Biochemist: This site on bacterial thioredoxin mixes hydrophobic side chains with charges of both signs. How does an antibody Fv cover the former while satisfying the latter?

The target is: MKVLNQDEIKNVMSSGSGIVYFGAPWCKDCKFAKPILEELEKAYLNINFYDVNVDDSEGVRDEYAIRHIPTIFYLKDGKEIYDRVVEPRSKSSIEEGIKKLM

The starting Fv is: VH: EVQLVQSGAEVKKPGASVKVSCKASGYTFTKHQIHWVRQAPGQGLEWIGGIPPKSGFTKYRQKFQGRVTMTADTSTSTVYMELSSLRSEDTAVYYCARGRNYSSDSDDDKGLDVWGQGTLVTVSS VL: DVQVTQSPSSLSASVGDRVTITCRSSQSLVDVDGTNYLSWYLHKPGKAPQLLIYEASTRASGVPDRFSGSGSGTDFTLTISSLQPEDFATYYCMQDFTDSDTFGQGTKVEIK

Structure prediction before any mutation:
Amino acid sequence: MKVLNQDEIKNVMSSGSGIVYFGAPWCKDCKFAKPILEELEKAYLNINFYDVNVDDSEGVRDEYAIRHIPTIFYLKDGKEIYDRVVEPRSKSSIEEGIKKLM
Amino acid sequence: EVQLVQSGAEVKKPGASVKVSCKASGYTFTKHQIHWVRQAPGQGLEWIGGIPPKSGFTKYRQKFQGRVTMTADTSTSTVYMELSSLRSEDTAVYYCARGRNYSSDSDDDKGLDVWGQGTLVTVSS
Amino acid sequence: DVQVTQSPSSLSASVGDRVTITCRSSQSLVDVDGTNYLSWYLHKPGKAPQLLIYEASTRASGVPDRFSGSGSGTDFTLTISSLQPEDFATYYCMQDFTDSDTFGQGTKVEIK
């Protein structure tokens, strides 16, 4: 997945399309979600998959109302077109939003 | 010397809130999570939740979700746990404990390696 | 939720005895790198808990050699090779494979 810096996060969240994953290396629940997203990226070649490390990204918690990680956004032209997925426990819960981006 | 020093005992009535502090010293505060664990009389240890102090992305045990708030103040190296809508079954000793190291060369969890002295919270009419 | 269950719930032993406590998890605690996210704690009334073993088998700093941990996946064991007077306490296993930690019910080790 493409790792976003601070300026790229602002750009993607305001006008971009695809999946935006918010996580951290210390997050053990992220060890479940991230490999699934990497697998899905290979299956959905026409969809952008973005990676945000919350420790390297100032202010994202408050700006995007993120309370828990991992959190997955589904964007089309900067708009959430599917409810964000928080702390997913299955591949199917992640994949449902991807199908809405197609 | 790594230490966690907690605030003193509290007596509360049902329906009130309590806020317990945990002051860390002897290490880089932002490099470790702080966890909260309680023990009610005659019961085992119960994990409540944890906070990574830098980002503040808390995790709570489901049964406490909506009643517990953990915050960190990096300027004072202090974590706070607030538990609201207190009931008699919330009577317990509350511990803070140091957890996961965030260092770039290790994402391994060394368990809860340093513990505070405990804070007795008594909820009674 | 990941559940961990200890056995026995209590035991009586004498100084010098070998003591074995087991912990069983409802799911595997081993990560892809072979790390087992299981730790063991000692707890005495009126004192803070003390970490004994982390990653299933690694002794924490300052913990005597008589304490050892073993096991992988779902089945774990704490062994005290020769029980000392200060070892009469309640012992807990804890999983931290997920971000929601879970303690076992505890095993009380009492003097015979």

Structural biologist: Every structure and binding change here is computed, and none is confirmed by measurement. Numbering runs sequentially along each chain. Binder residues carry VH or VL, and unlabelled residues are the target's. The parent sequence means the best design so far.

Biochemist: Explain what VH S55K+G56E+F57A+D109Q does to binding.

Structural biologist: VH S55 and VH G56 make backbone hydrogen bonds to R61, VH F57 nestles among V54, R61 and I66 through I69, and VH D109 pairs with K28. The mutant is predicted to impair binding severely. No reliable pose emerges; losing the ring is a plausible cause, though not an isolated one.

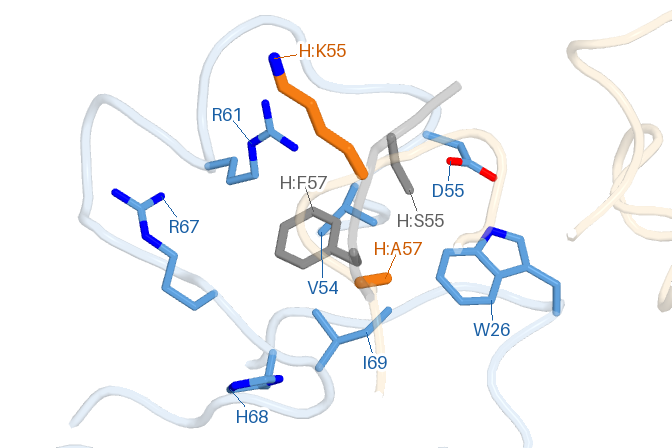
VH F57A+S55K overlaid on the parent pose near V54, R61 and I69, with old side chains gray, new ones orange and target residues blue. These views use one predicted model apiece and draw its polar contacts as dashes; the text counts only contacts that most of the models share.

Biochemist: Is VL D31K+D96A worse at binding than the parent sequence?

Structural biologist: VL D31 forms a salt bridge with K31, and the VL D96 backbone bonds to K28. The prediction is yes, worse. Its placement is uncertain, but two fewer acids and an added lysine probably suit these target lysines poorly.

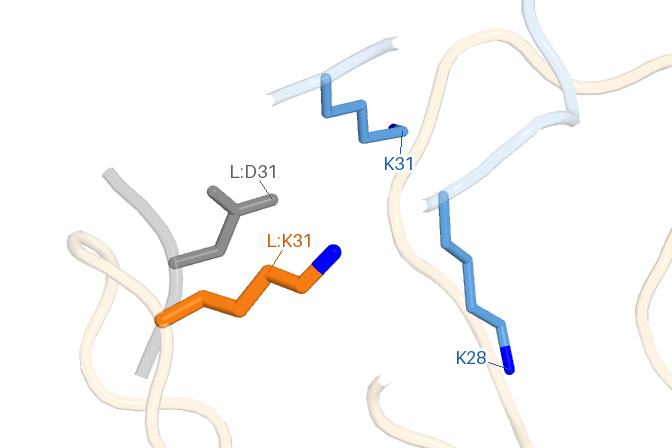
VL D31K beside K28 and K31.

Biochemist: How would VH K54Y+F57L+Y102S + VL D99Q change the interaction?

Structural biologist: VH K54 grazes D55, VH F57 covers the patch around V54, VH Y102 touches W26, and VL D99 hydrogen-bonds to the K28 and D29 backbone. The changes are expected to weaken it greatly. Without a dependable pose, I can only suspect lost aromatic packing and hydrogen bonds.

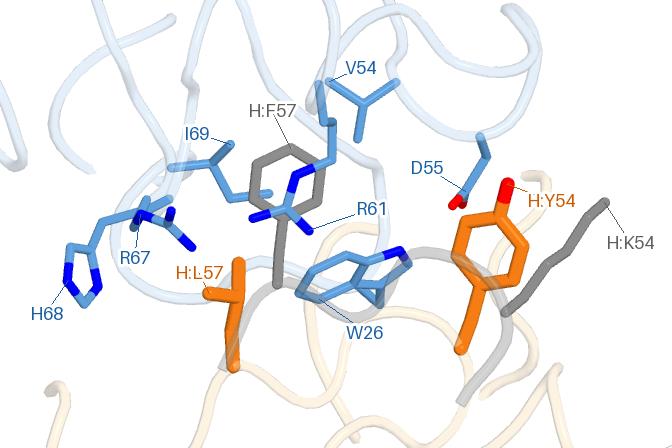
VH F57L+K54Y near V54, D55 and R61.

Biochemist: For deciding what to keep, should VH T58W bind worse?

Structural biologist: VH T58 bonds to H68 through its backbone. Predicted binding is about the same, so the parent sequence stays. Tryptophan only skims R61, and small gains at V54 and W26 may offset lost contact with H68.

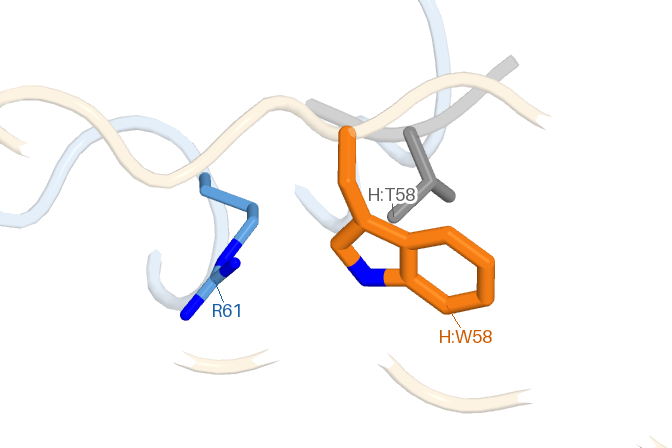
VH T58W beside R61.

Biochemist: Where does VH P52L+K59M+R100Y+D107I stand against the parent sequence?

Structural biologist: VH P52 touches W26, VH K59 bridges D29 and E87, VH R100 lies against K28, and VH D107 has no steady partner. The mutant falls behind in predicted binding. Its pose is unresolved, but methionine cannot keep those salt bridges, which may contribute.

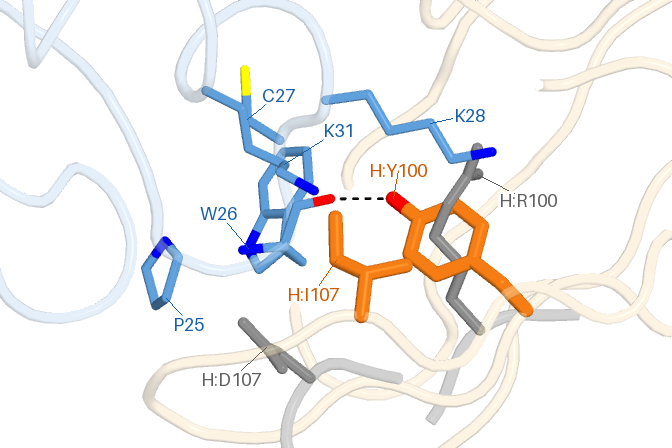
VH R100Y+D107I near W26, K28 and K31.

Biochemist: Explain the effect of VH T58I + VL Y37W+D96L+F97M.

Structural biologist: VH T58 bonds to H68 and VL Y37 to K31, while VL Y37, VL D96 and, faintly, VL F97 meet K28. Modelled binding is impaired. No clear pose results; perhaps the lysines dislike less polar surroundings.

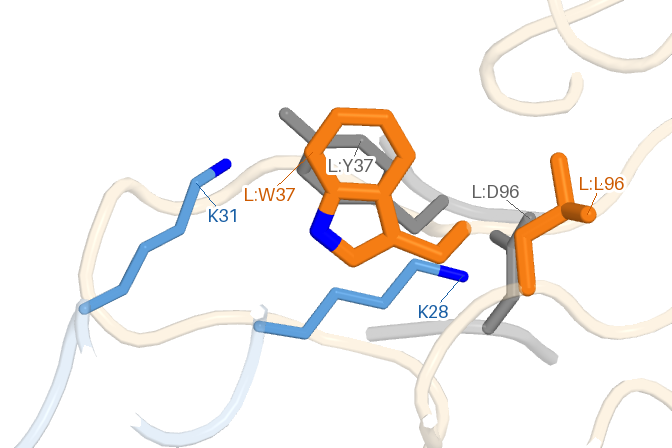
VL Y37W+D96L beside K28 and K31.

Biochemist: Is VH K59R+R100K+Y102S+D107S a worse binder?

Structural biologist: VH K59 pairs with D29 and E87, VH R100 meets K28, VH Y102 meets W26, and VH D107 is free. The mutant is predicted to be equivalent. VH R59 and VH S107 now touch W26, and a new salt bridge from VH K54 to D56 may compensate for those lost.

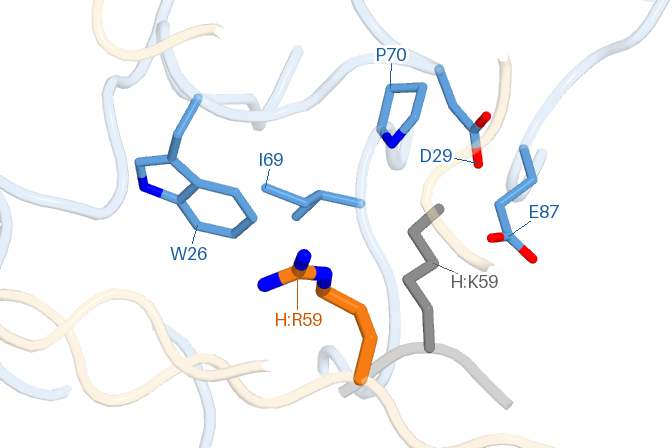
VH K59R with W26, D29 and E87.

Biochemist: How would VH F57W+R100G alter the interaction?

Structural biologist: VH F57 occupies the V54 patch, and VH R100 sits against the like-charged K28. Computed binding is essentially unchanged. Tryptophan additionally reaches W26, but glycine contacts nothing and VH K59 loses its bridge to D29, so the effects may cancel.

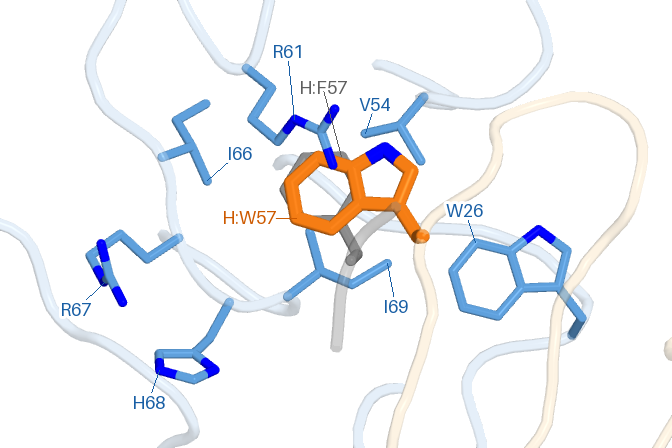
VH F57W among W26, V54, R61 and I69.

Biochemist: Should we expect VL D31L+Y37H to bind worse?

Structural biologist: Both original residues make polar contacts with K31, and VL Y37 also rests on K28. Expected binding is about the same. Leucine lies against K31 and histidine against K28, suggesting that packing along lysine's carbon chain can replace polar bonds.

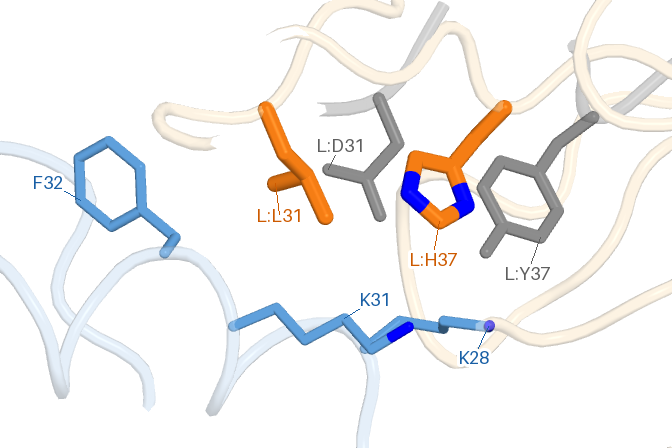
VL Y37H+D31L near K28, K31 and F32.

Biochemist: Where does VH P52E+Y102H stand?

Structural biologist: Both original rings lean on W26. Predicted binding is level with the parent sequence. Both replacements keep that contact, which may explain the tolerance.

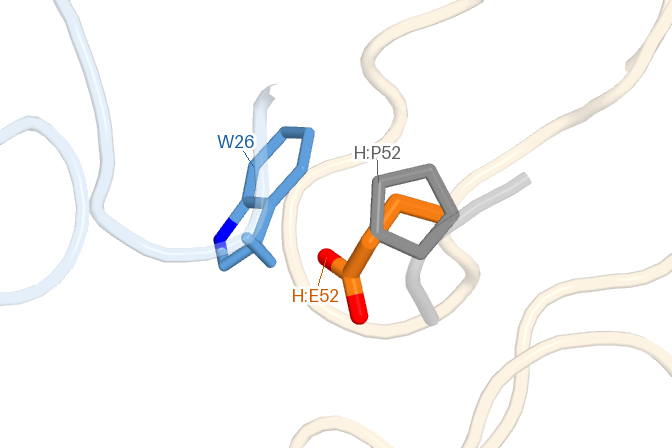
VH P52E beside W26.

Biochemist: Explain what VH S55R does.

Structural biologist: VH S55 offers R61 a backbone hydrogen bond. The change is predicted to enhance binding, and this mutant becomes the parent sequence. Arginine bonds to the D55 backbone and lies against E58, although VH F57 loses R67 and H68. A long cationic side chain probably suits this acidic edge.

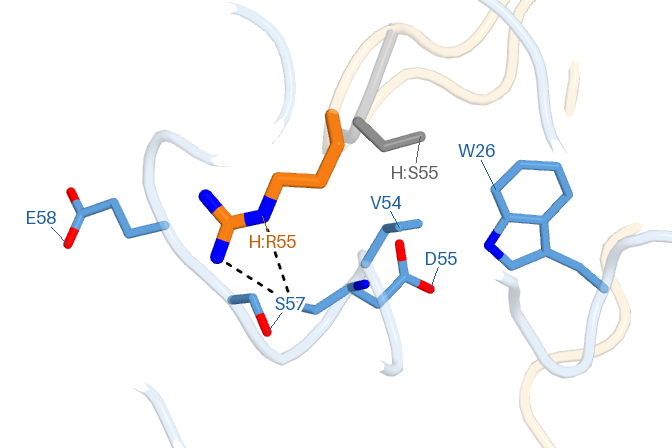
VH S55R near D55, S57 and E58.

Biochemist: Is VL F97E worse than this new parent sequence?

Structural biologist: VL F97 only brushes K28. Yes, predicted binding is worse. Glutamate also just brushes K28, so local contacts explain little. Hydrogen bonds lost elsewhere, from VH K54 to D55 and VL Y37 to K31, hint at an indirect effect.

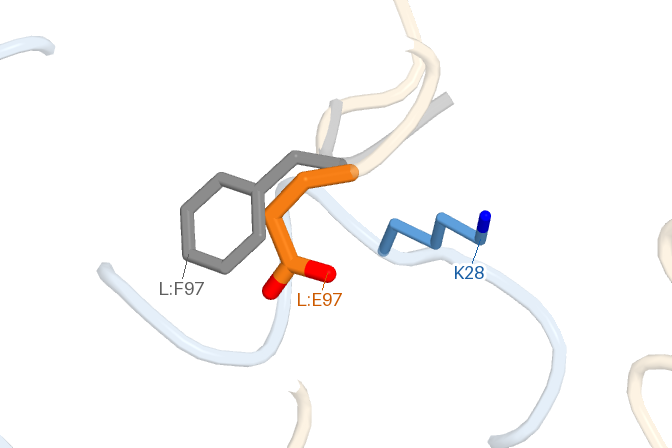
VL F97E beside K28.

Biochemist: How would VH F57W + VL S100R change the interaction?

Structural biologist: VH F57 now contacts V54, R61, I66 and I69, while VL S100 has no stable contact. The pair is predicted to strengthen it greatly, and both join the parent sequence. Tryptophan adds W26, and arginine forms a salt bridge with E87. Tryptophan brings no net gain in its earlier pairing, so the bridge may matter, but neither change is tested alone.

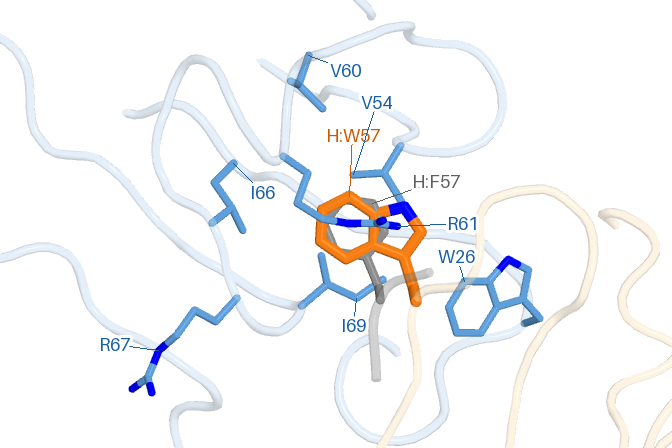
VH F57W among W26, V54, I66 and I69.

Biochemist: In choosing what to keep, should I expect VH K54Y+R55A+Y102S + VL D99Q to bind worse?

Structural biologist: VH K54 and VH R55 hold the D55 backbone, VH Y102 touches W26, and VL D99 grips C27 through D29. Yes, far worse in the predictions. There is no trustworthy pose. Three changes recur from an earlier poor mutant, so losing the arginine need not be the whole cause.

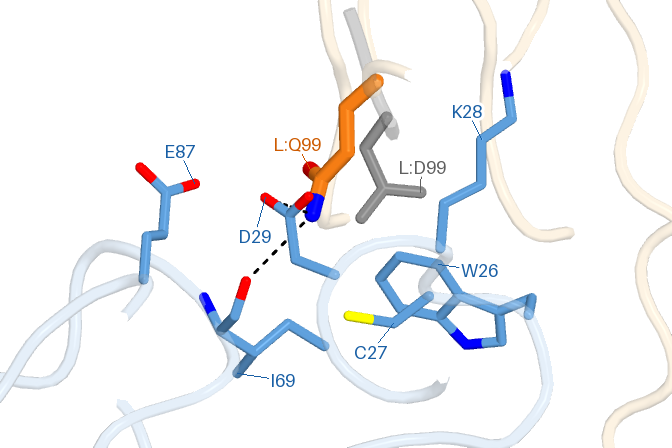
VL D99Q near C27, K28 and D29.

Biochemist: Where does VH I34M+P52N stand?

Structural biologist: VH I34 has no lasting target contact, and VH P52 rests on W26. Modelled binding falls far behind the parent sequence. With no settled pose, contacts cannot explain it; altered loop shape is one possibility.

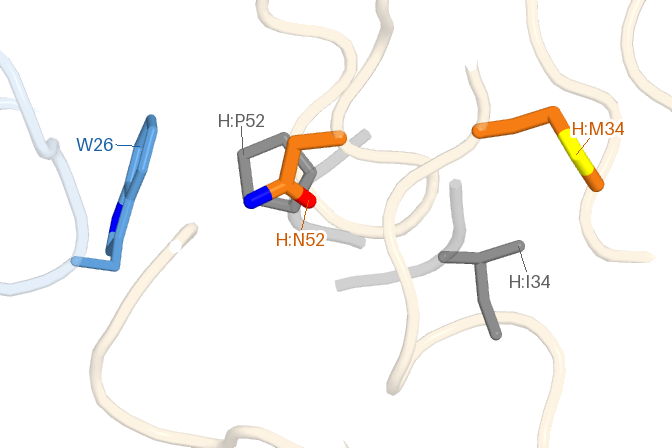
VH P52N+I34M with W26.

Biochemist: Explain what VH Q33L+I34M+P52N + VL D31L does to binding.

Structural biologist: VH Q33 grazes W26, VH I34 lacks a target partner, VH P52 touches W26, and VL D31 pairs with K31. Predicted binding is enhanced, and all four changes are kept. VH L33 and VH N52 press against W26, VL L31 covers K31 and F32, and VL V32 reaches P35. The two leucines together overcome the previous pair's penalty, probably through hydrophobic packing, though their separate shares are unknown.

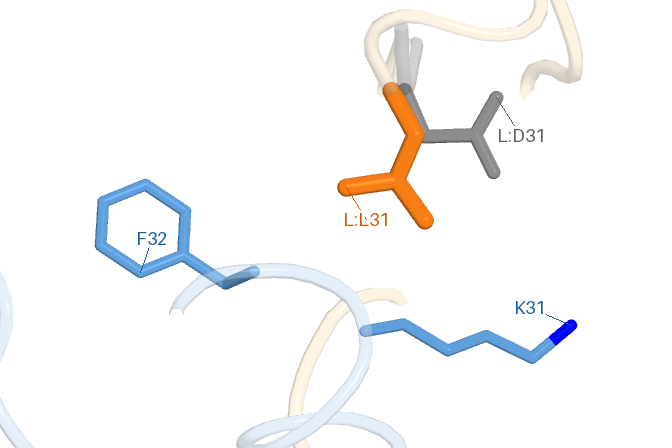
VL D31L beside K31 and F32.

Biochemist: Which design is best overall?

Structural biologist: That last mutant, which has a confidently modelled interface and is predicted to bind far better than the start. It carries VH Q33L+I34M+P52N+S55R+F57W + VL D31L+S100R.

Its sequence is: VH: EVQLVQSGAEVKKPGASVKVSCKASGYTFTKHLMHWVRQAPGQGLEWIGGINPKRGWTKYRQKFQGRVTMTADTSTSTVYMELSSLRSEDTAVYYCARGRNYSSDSDDDKGLDVWGQGTLVTVSS VL: DVQVTQSPSSLSASVGDRVTITCRSSQSLVLVDGTNYLSWYLHKPGKAPQLLIYEASTRASGVPDRFSGSGSGTDFTLTISSLQPEDFATYYCMQDFTDRDTFGQGTKVEIK

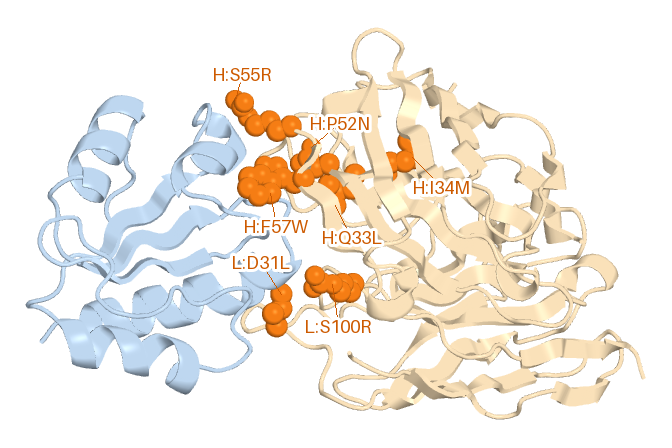
The final complex, with the target pale blue, the binder pale orange and side chains that differ from the start as orange spheres.

Biochemist: What does this target want from a binder?

Structural biologist: The predictions favor a large aromatic at VH 57, spanning W26 and the patch of V54, I66 and I69, with VH L33, VH N52 and VH Y102 also surrounding W26. Leucine at VL 31 extends the packing to F32.

Around that, they favor complementary charge: VH R55 at the acidic edge by D55, VH K59 facing D29 and E87, VL R100 facing E87, and the acids VH D107, VH D109 and VL D96 facing K28 or K31. VL D99 supplies hydrogen bonds to the target backbone.

They disfavor glutamate at VL 97, along with combinations that shrink VH 57, put lysine at VL 31 or include VL D99Q. VH I34M+P52N is favored only alongside the two leucines, so each change needs judging in the company of the others.